# Designing a nanobody for a charged helical face of a phage protein

The site on this phage protein poses a problem of mixed chemistry. Its helices place acidic and basic side chains close together, among tyrosine, leucine and isoleucine. A binder must cover nonpolar surface while finding partners for the charges it shields from water, and a charge that attracts one target residue may repel its neighbor.

Target sequence: MEAYKERFIKEYTELSERITKLDNMIKKYEEGTLDFTPDCPLDLLIRQSYYMELYRKVLEKRASYEHINIKGV

Starting nanobody: EVQLVESGGGLVQPGGSLRLSCAASGFSFDLYYMSWVRQAPGKGLEWIGRIKLSGDTNYNPSLKSLVTISRDNSKNTLYLQMNSLRAEDTATYYCARNFYPLPDVFDIWGQGTTVTVSS

This is the structural model for those sequences.
């Protein structure tokens, strides 16, 4: 029981870190400061970030129902 | 029915500040990216920026230093703070909902609110 909550918190934290990294790349791309040209179109990267944010919203709702504290992370 | 209603436009002096609001209804506001877009008289649409589900923002680089977008999901409200306004910022300002799953497409628009920067 406690171990699954630790894995849940780790998943949420790692997802949040990946969202931040992708968003930083998108921001640099839109600003014209990215030092390479991605193979993917910009709109596909924005869409990927959106799906990751929706997934995080689901994890937040689950945490409320399952009494998992994610606010400290 | 899905609605976006902007408010807070008006006449402001150069160098002034203004805060626009957009009241959303009829959809799950917290599940959508939202954008501000403006149109100066006789000009095309100019994207100002978007705000994501977390509250993080992406801005048009030419406007980045002049604007701040925020949201309050508990009030279903989107905001645009503008500072150091100039005559060139005179425009109709629209809030728009980014279309899921194509967030660079806007499927719902407000009526717009007009900002006039003039002495």

The structures and outcomes here are all computed rather than measured, so any effect on binding is a prediction. A script chooses the edits, and each variant is compared with the incumbent, the best design so far. Edits are always in the nanobody, whose binding loops are CDR1, CDR2 and CDR3. Numbering is sequential along each chain and follows no antibody scheme.

## Lys52Arg

Q: Lys52 in CDR2 lies against target Asp23 and Glu53, forming a salt bridge with Asp23. What does a different positive side chain do?

A: The variant is far superior by the score and becomes the incumbent. Arg52 bridges to both acids, although it approaches target Lys27 and Arg56. Its broad guanidinium group probably spans this acidic pair more readily than lysine's amine.

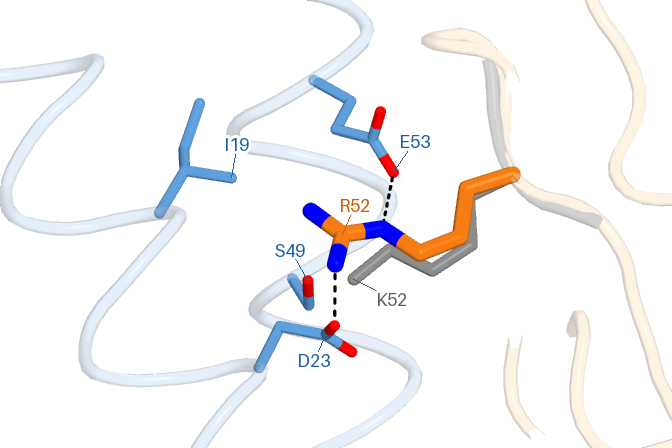
Lys52Arg, with the old side chain gray, the new one orange, and target Ile19, Asp23, Ser49 and Glu53 blue. Only one of the repeated predictions is pictured each time, with dashes for its possible hydrogen bonds; the discussion ignores those that don't recur across predictions.

## Arg52Lys/Asn58Asp

Q: Arg52 pairs with target Asp23 and Glu53, while Asn58 in CDR2 hydrogen-bonds to target Asp23 and rests against Lys27. How do lysine and aspartate fare?

A: They are far inferior by the score, and no reliable binding arrangement emerges. Restoring lysine undoes the earlier gain, and Asp58 may add repulsion from the nearby target acids.

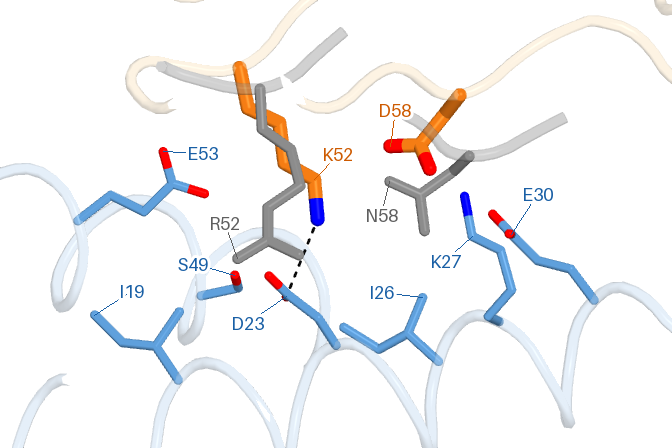
Arg52Lys/Asn58Asp near target Asp23, Lys27, Glu30 and Glu53.

## Tyr33His/Leu53Ile/Pro101Arg

Q: Tyr33 in CDR1 packs against and hydrogen-bonds to target Tyr50 and Glu53. Leu53 in CDR2 touches both, plus target Leu54 and Lys57, and Pro101 in CDR3 contacts target Tyr51. What if all three change?

A: The result is far inferior by the score, with the binder's placement uncertain. A smaller ring and a differently branched chain may disturb packing around target Tyr50, but no edit can be singled out.

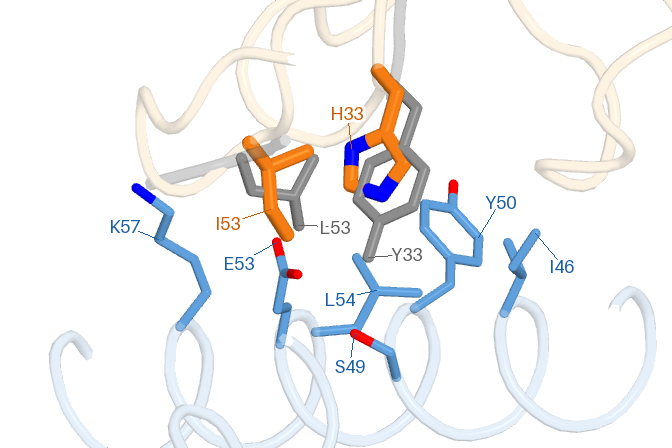
Tyr33His/Leu53Ile with target Tyr50, Glu53, Leu54 and Lys57.

## Pro101Gly/Asp104Asn

Q: In CDR3, Pro101 meets target Tyr51 through packing and a backbone hydrogen bond. Asp104 forms a salt bridge with target Arg47 but also presses against Asp43. What follows from loosening the loop and removing this charge?

A: This variant is superior by the score, and both edits carry forward. Gly101 only grazes the target and Asn104 makes no consistent contact, while binder Leu31 gains packing against target Leu54 and binder Asn58 a hydrogen bond to target Glu30. Relief of repulsion or a resettled loop could explain the gain.

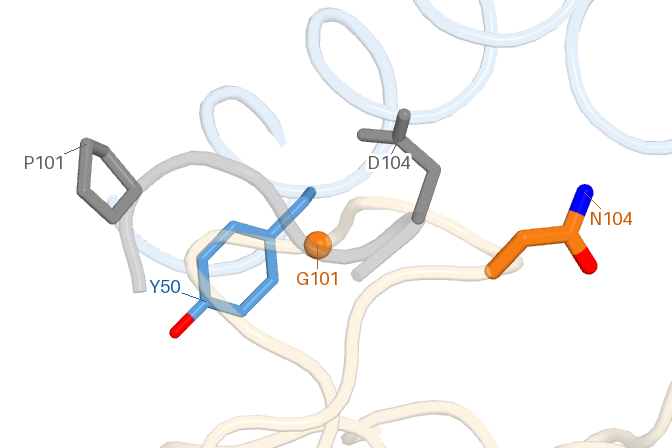
Pro101Gly/Asp104Asn near target Tyr50, with the old binder superimposed on the new pose.

## Tyr32Val

Q: Tyr32 in CDR1 only brushes target Tyr50. Does trading its ring for valine matter?

A: The two designs are about level by the score, so the incumbent stays. Val32 makes similarly faint contact, and binder Tyr33 loses its packing against target Glu53. The ring at position 32 appears to contribute little.

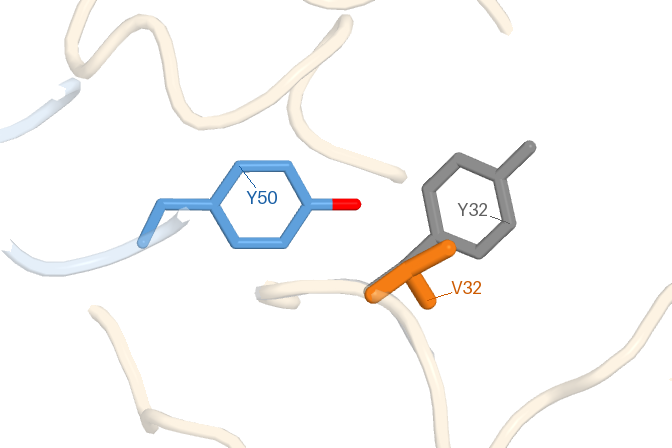
Tyr32Val beside target Tyr50.

## Arg52Leu

Q: In the incumbent, Arg52 lies against target Asp23 and Glu53, with a salt bridge to Asp23 and target Lys27 close by. How does a nonpolar replacement compare?

A: It is inferior by the score. Leu52 hardly reaches either acid, and binder Asn58 loses its hydrogen bond to target Glu30. Leucine removes a like-charge encounter, but the lost pairing and packing probably cost more.

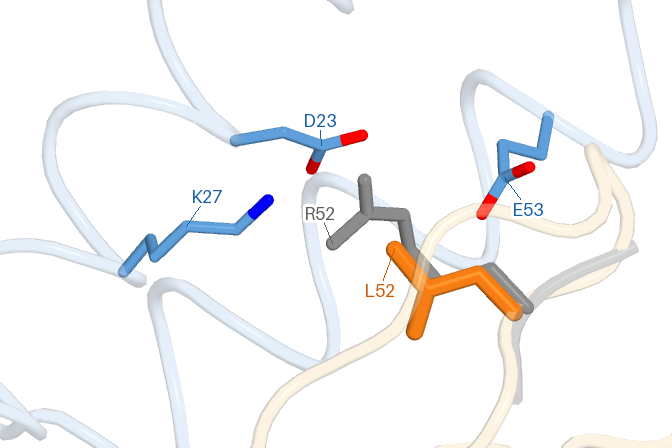
Arg52Leu with target Asp23, Lys27 and Glu53.

## Arg50Lys

Q: Arg50 in CDR2 makes a salt bridge with target Glu30 and leans on Ile46. What happens when lysine supplies the charge?

A: By the score, the variant is far inferior. Lys50 makes no salt bridge and only skims target Ile46, and binder Tyr33 and Asn58 also lose hydrogen bonding. This single edit suggests that the position needs arginine's reach and shape as well as its charge.

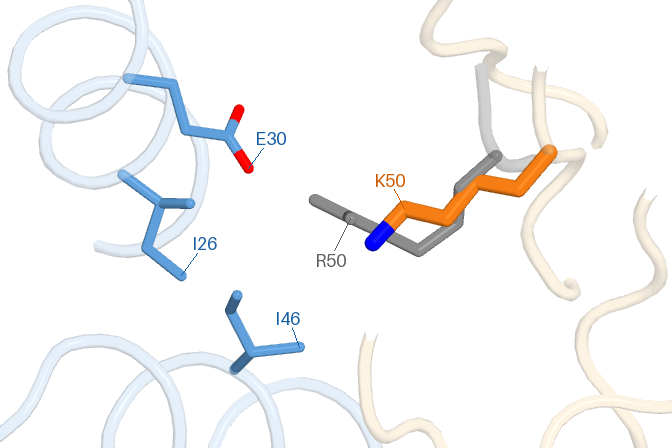
Arg50Lys with target Ile26, Glu30 and Ile46.

## Arg50His/Arg52Asn/Asp56Tyr

Q: Arg50 and Arg52 pair with target Glu30 and Asp23, respectively, while Asp56 lightly touches target Lys27. How does this reworking of CDR2 fare?

A: It is far inferior by the score and yields no dependable model of the complex. Losing both arginines is a likely cause, since replacing either alone is costly. The effect of Tyr56 cannot be separated.

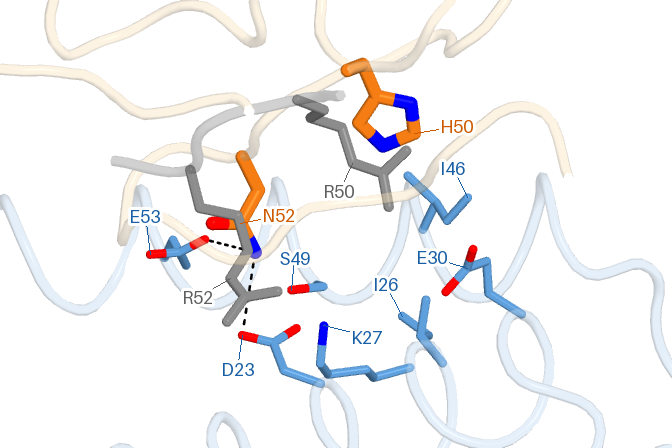
Arg50His/Arg52Asn among target Asp23, Glu30, Ile46 and Glu53.

## Gly101Val

Q: Gly101 sits at the edge of contact with target Ile46, Arg47 and Tyr50. What does a branched side chain change?

A: The variant is roughly equal by the score, and glycine is kept. Val101 makes a backbone hydrogen bond to target Arg47 and binder Asn104 bonds to target Asp43, but binder Asn58 loses its bond to target Glu30. These changes may offset one another.

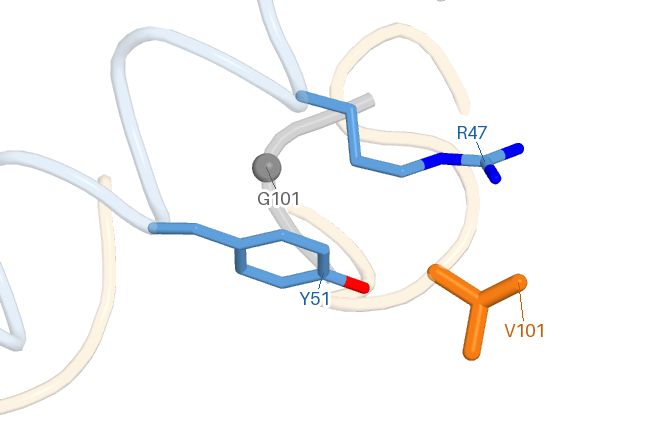
Gly101Val near target Arg47 and Tyr51, with the old binder superimposed on the new pose.

## Asp30Gly/Arg50Thr

Q: Asp30 in CDR1 has only slight contact with target Lys57, and Arg50 engages target Glu30 and Ile46. What comes of shortening both?

A: The design is far inferior by the score and cannot be placed with confidence. Threonine is uncharged and probably too short to reach target Glu30, although the glycine may also contribute.

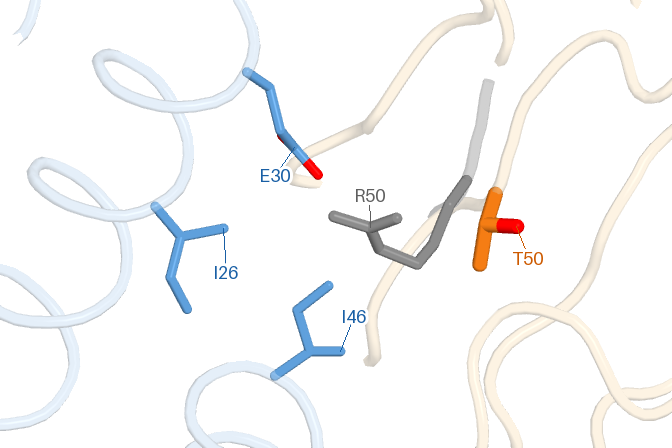
Arg50Thr with target Ile26, Glu30 and Ile46.

## Tyr33Asp/Thr57Glu/Tyr100Val

Q: Tyr33 hydrogen-bonds to target Glu53 and the backbone of Tyr50. Thr57 in CDR2 grazes target Lys27, and Tyr100 in CDR3 skims target Arg47, Tyr50 and Tyr51. How do two acids and a valine compare?

A: They are far inferior by the score, leaving no trustworthy contacts to inspect. Aspartate at position 33 would remove ring packing and put negative charge near target Glu53, a plausible cause that this combination cannot isolate.

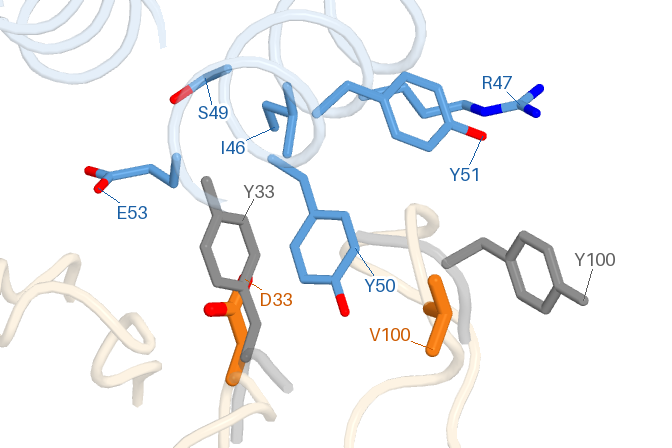
Tyr33Asp/Tyr100Val with target Arg47, Tyr50, Tyr51 and Glu53.

## Tyr33Lys/Leu53Met

Q: Tyr33 and Leu53 both rest against target Tyr50 and Glu53. What do a positive charge and a flexible nonpolar chain do there?

A: This pair is far inferior by the score, and its docking is uncertain. Lysine could in principle pair with target Glu53, but two flexible chains may fail to reproduce the fit of a ring and a branched chain.

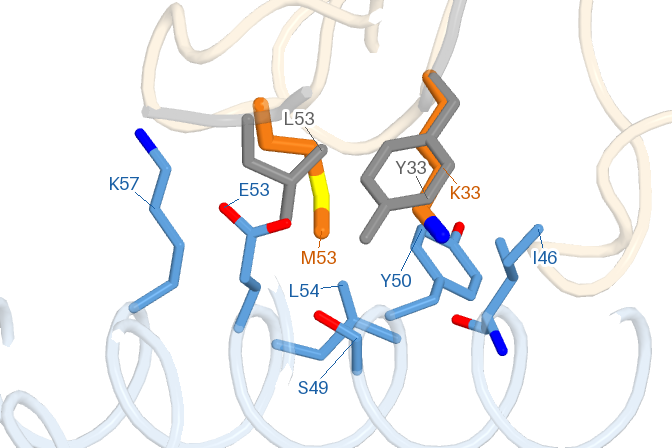
Tyr33Lys/Leu53Met near target Tyr50, Glu53 and Leu54, with the variant superimposed on the earlier design's pose.

## Asp56Ser/Tyr100Leu/Pro103Ala

Q: Asp56 lightly contacts target Lys27, Tyr100 brushes target Arg47, Tyr50 and Tyr51, and Pro103 in CDR3 sits against target Asp43 and Ile46. What is the effect of three smaller residues?

A: The variant is superior by the score, and all three edits join the incumbent. Ser56 hydrogen-bonds to target Asp23 and Lys27, while Leu100 and Ala103 make only marginal contact. Binder Tyr33 gains packing against target Ile46, and binder Arg52 is no longer close to target Lys27. A hydroxyl can both donate and accept hydrogen bonds, so it may suit adjacent opposite charges, but the credit belongs to the edits as a set.

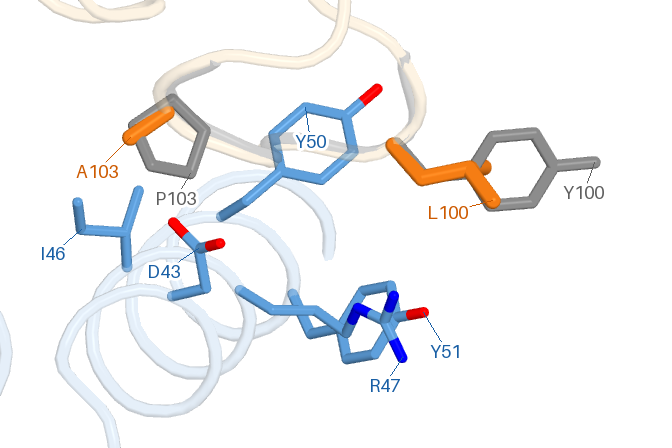
Tyr100Leu/Pro103Ala with target Asp43, Ile46, Arg47 and Tyr50.

## Leu53Tyr/Thr57Gln

Q: Leu53 nestles among target Tyr50, Glu53, Leu54 and Lys57, and Thr57 just reaches target Lys27. How do larger side chains fare?

A: By the score they are far inferior, with no convincing bound structure. Tyrosine may be too bulky for the space leucine occupies, though a role for Gln57 remains possible.

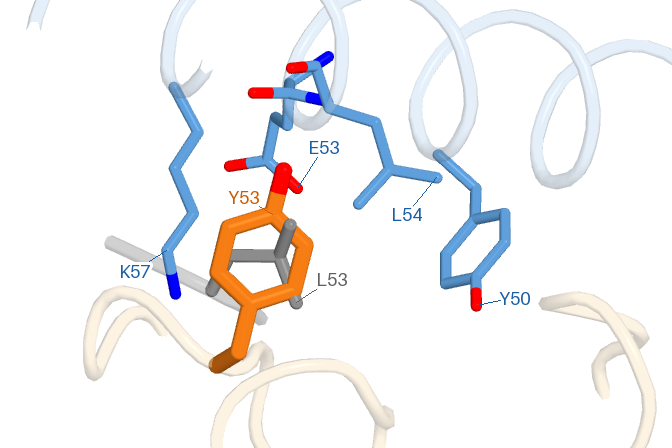
Leu53Tyr among target Tyr50, Glu53, Leu54 and Lys57.

## Tyr33Phe/Thr57Asp/Gly101Glu

Q: Tyr33 packs against target Ile46, Tyr50 and Glu53 and hydrogen-bonds to the latter two. Thr57 grazes target Lys27, and Gly101 skims target Ile46, Arg47 and Tyr50. What happens when the ring loses its hydroxyl and two acids arrive?

A: The result is far inferior by the score. Phe33 keeps the packing but loses the hydrogen bonds, and binder Ser56 loses its bonds too. Glu101 gains a backbone hydrogen bond to target Arg47, and binder Leu100 settles against target Tyr50. The lost polar contacts probably outweigh these gains, but the added acids may share responsibility with the missing hydroxyl.

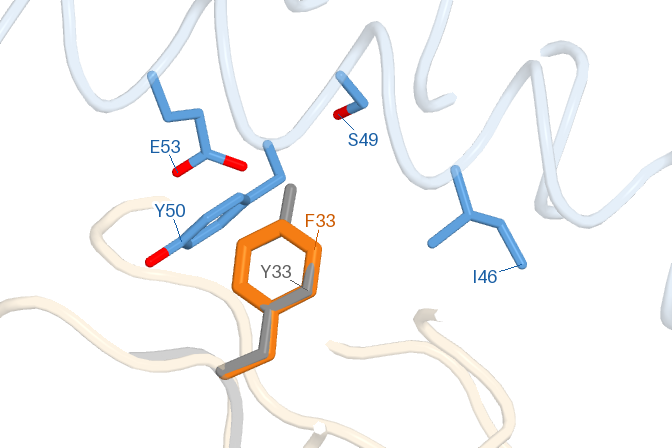
Tyr33Phe with target Ile46, Ser49, Tyr50 and Glu53.

## Tyr32Arg/Arg52Lys/Leu53Pro

Q: Tyr32 brushes target Tyr50, Arg52 bridges target Asp23 and Glu53, and Leu53 lies along the target helix between Tyr50 and Lys57. How does this combination compare?

A: It is far inferior by the score, and its position on the target is unresolved. Lysine at position 52 is already disfavored, and proline probably sacrifices packing while constraining the CDR2 backbone.

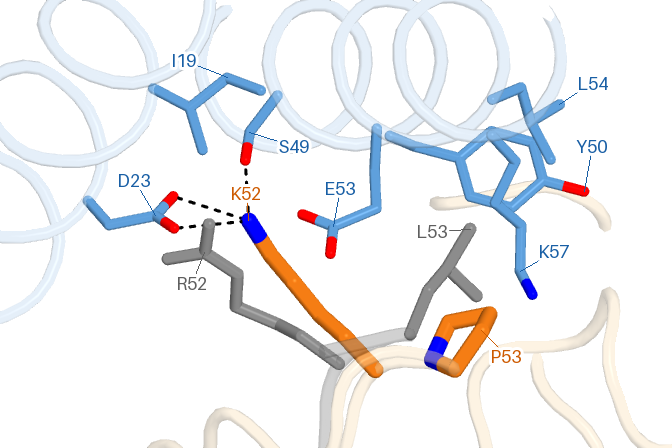
Arg52Lys/Leu53Pro with target Asp23, Tyr50, Glu53 and Lys57.

## Asn58His/Leu102Met

Q: Asn58 hydrogen-bonds to target Asp23 and Glu30 and touches Lys27, while Leu102 in CDR3 rests on target Arg47. What do histidine and methionine change?

A: The variant is about even by the score, so neither edit is kept. His58 preserves the hydrogen bonds and adds packing against target Ile26 and Glu30, and Met102 still meets target Arg47. Binder Tyr33 loses packing against target Glu53. The replacements seem to do much the same jobs as the originals.

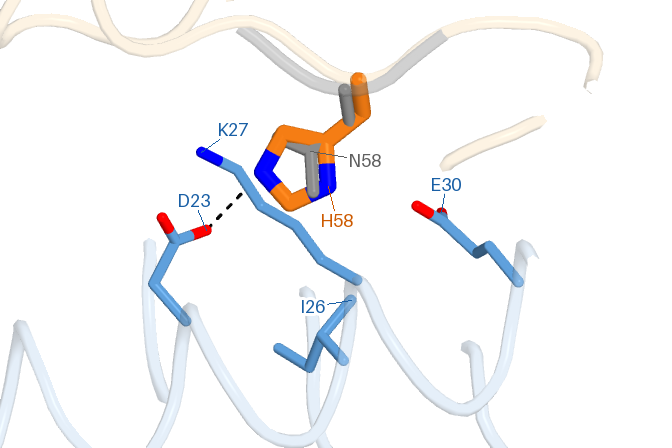
Asn58His with target Asp23, Ile26, Lys27 and Glu30.

## Tyr33Arg/Ser54Asn/Gly101Glu

Q: Tyr33 engages target Ile46, Tyr50 and Glu53, Ser54 in CDR2 makes a backbone hydrogen bond to target Glu53, and Gly101 lies loosely near target Arg47. How do longer polar residues fare?

A: They are far inferior by the score, with no reliable complex to explain why. Arginine may be unable to reproduce tyrosine's combined packing and hydrogen bonding, though the other edits could also matter.

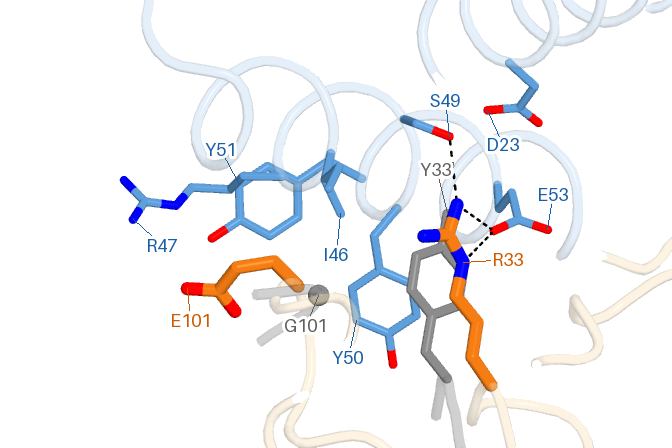
Tyr33Arg/Gly101Glu with target Ile46, Arg47, Tyr50 and Glu53.

## The resulting design

The best design overall carries Lys52Arg/Asp56Ser/Tyr100Leu/Pro101Gly/Pro103Ala/Asp104Asn. It is far superior to the starting nanobody by the score, and its interface is predicted with moderate confidence.

Final sequence: EVQLVESGGGLVQPGGSLRLSCAASGFSFDLYYMSWVRQAPGKGLEWIGRIRLSGSTNYNPSLKSLVTISRDNSKNTLYLQMNSLRAEDTATYYCARNFLGLANVFDIWGQGTTVTVSS

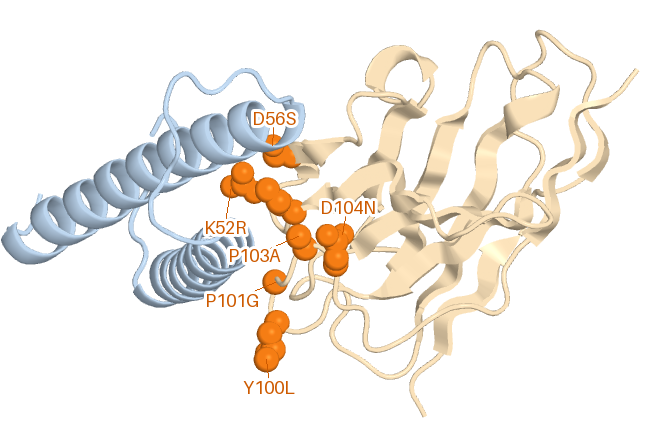
The whole final complex, with the target pale blue, the binder pale orange, and side chains that differ from the start as orange spheres.

## What this target wants from a binder

The predictions favor an interface carried mainly by CDR2 and Tyr33. The clearest evidence supports arginine at binder positions 50 and 52, the first reaching target Glu30 and the second target Asp23 and Glu53. They also favor keeping binder Tyr33, with its ring and hydroxyl, and the medium-sized nonpolar Leu53 against target Tyr50 and Glu53, although neither is ever edited alone.

Where target Asp23, Lys27 and Glu30 mix their charges, the models favor neutral hydrogen-bonding residues: serine at binder position 56 and asparagine or histidine at 58. Binder position 32 tolerates valine, and CDR3 accepts several uncharged replacements, with leucine or methionine at 102 covering target Arg47.

For predicted binding, avoid treating lysine as interchangeable with arginine or disturbing the fit at binder positions 33 and 53. Be cautious with new acids too, since every variant that adds one is far inferior by the score, though always alongside other edits.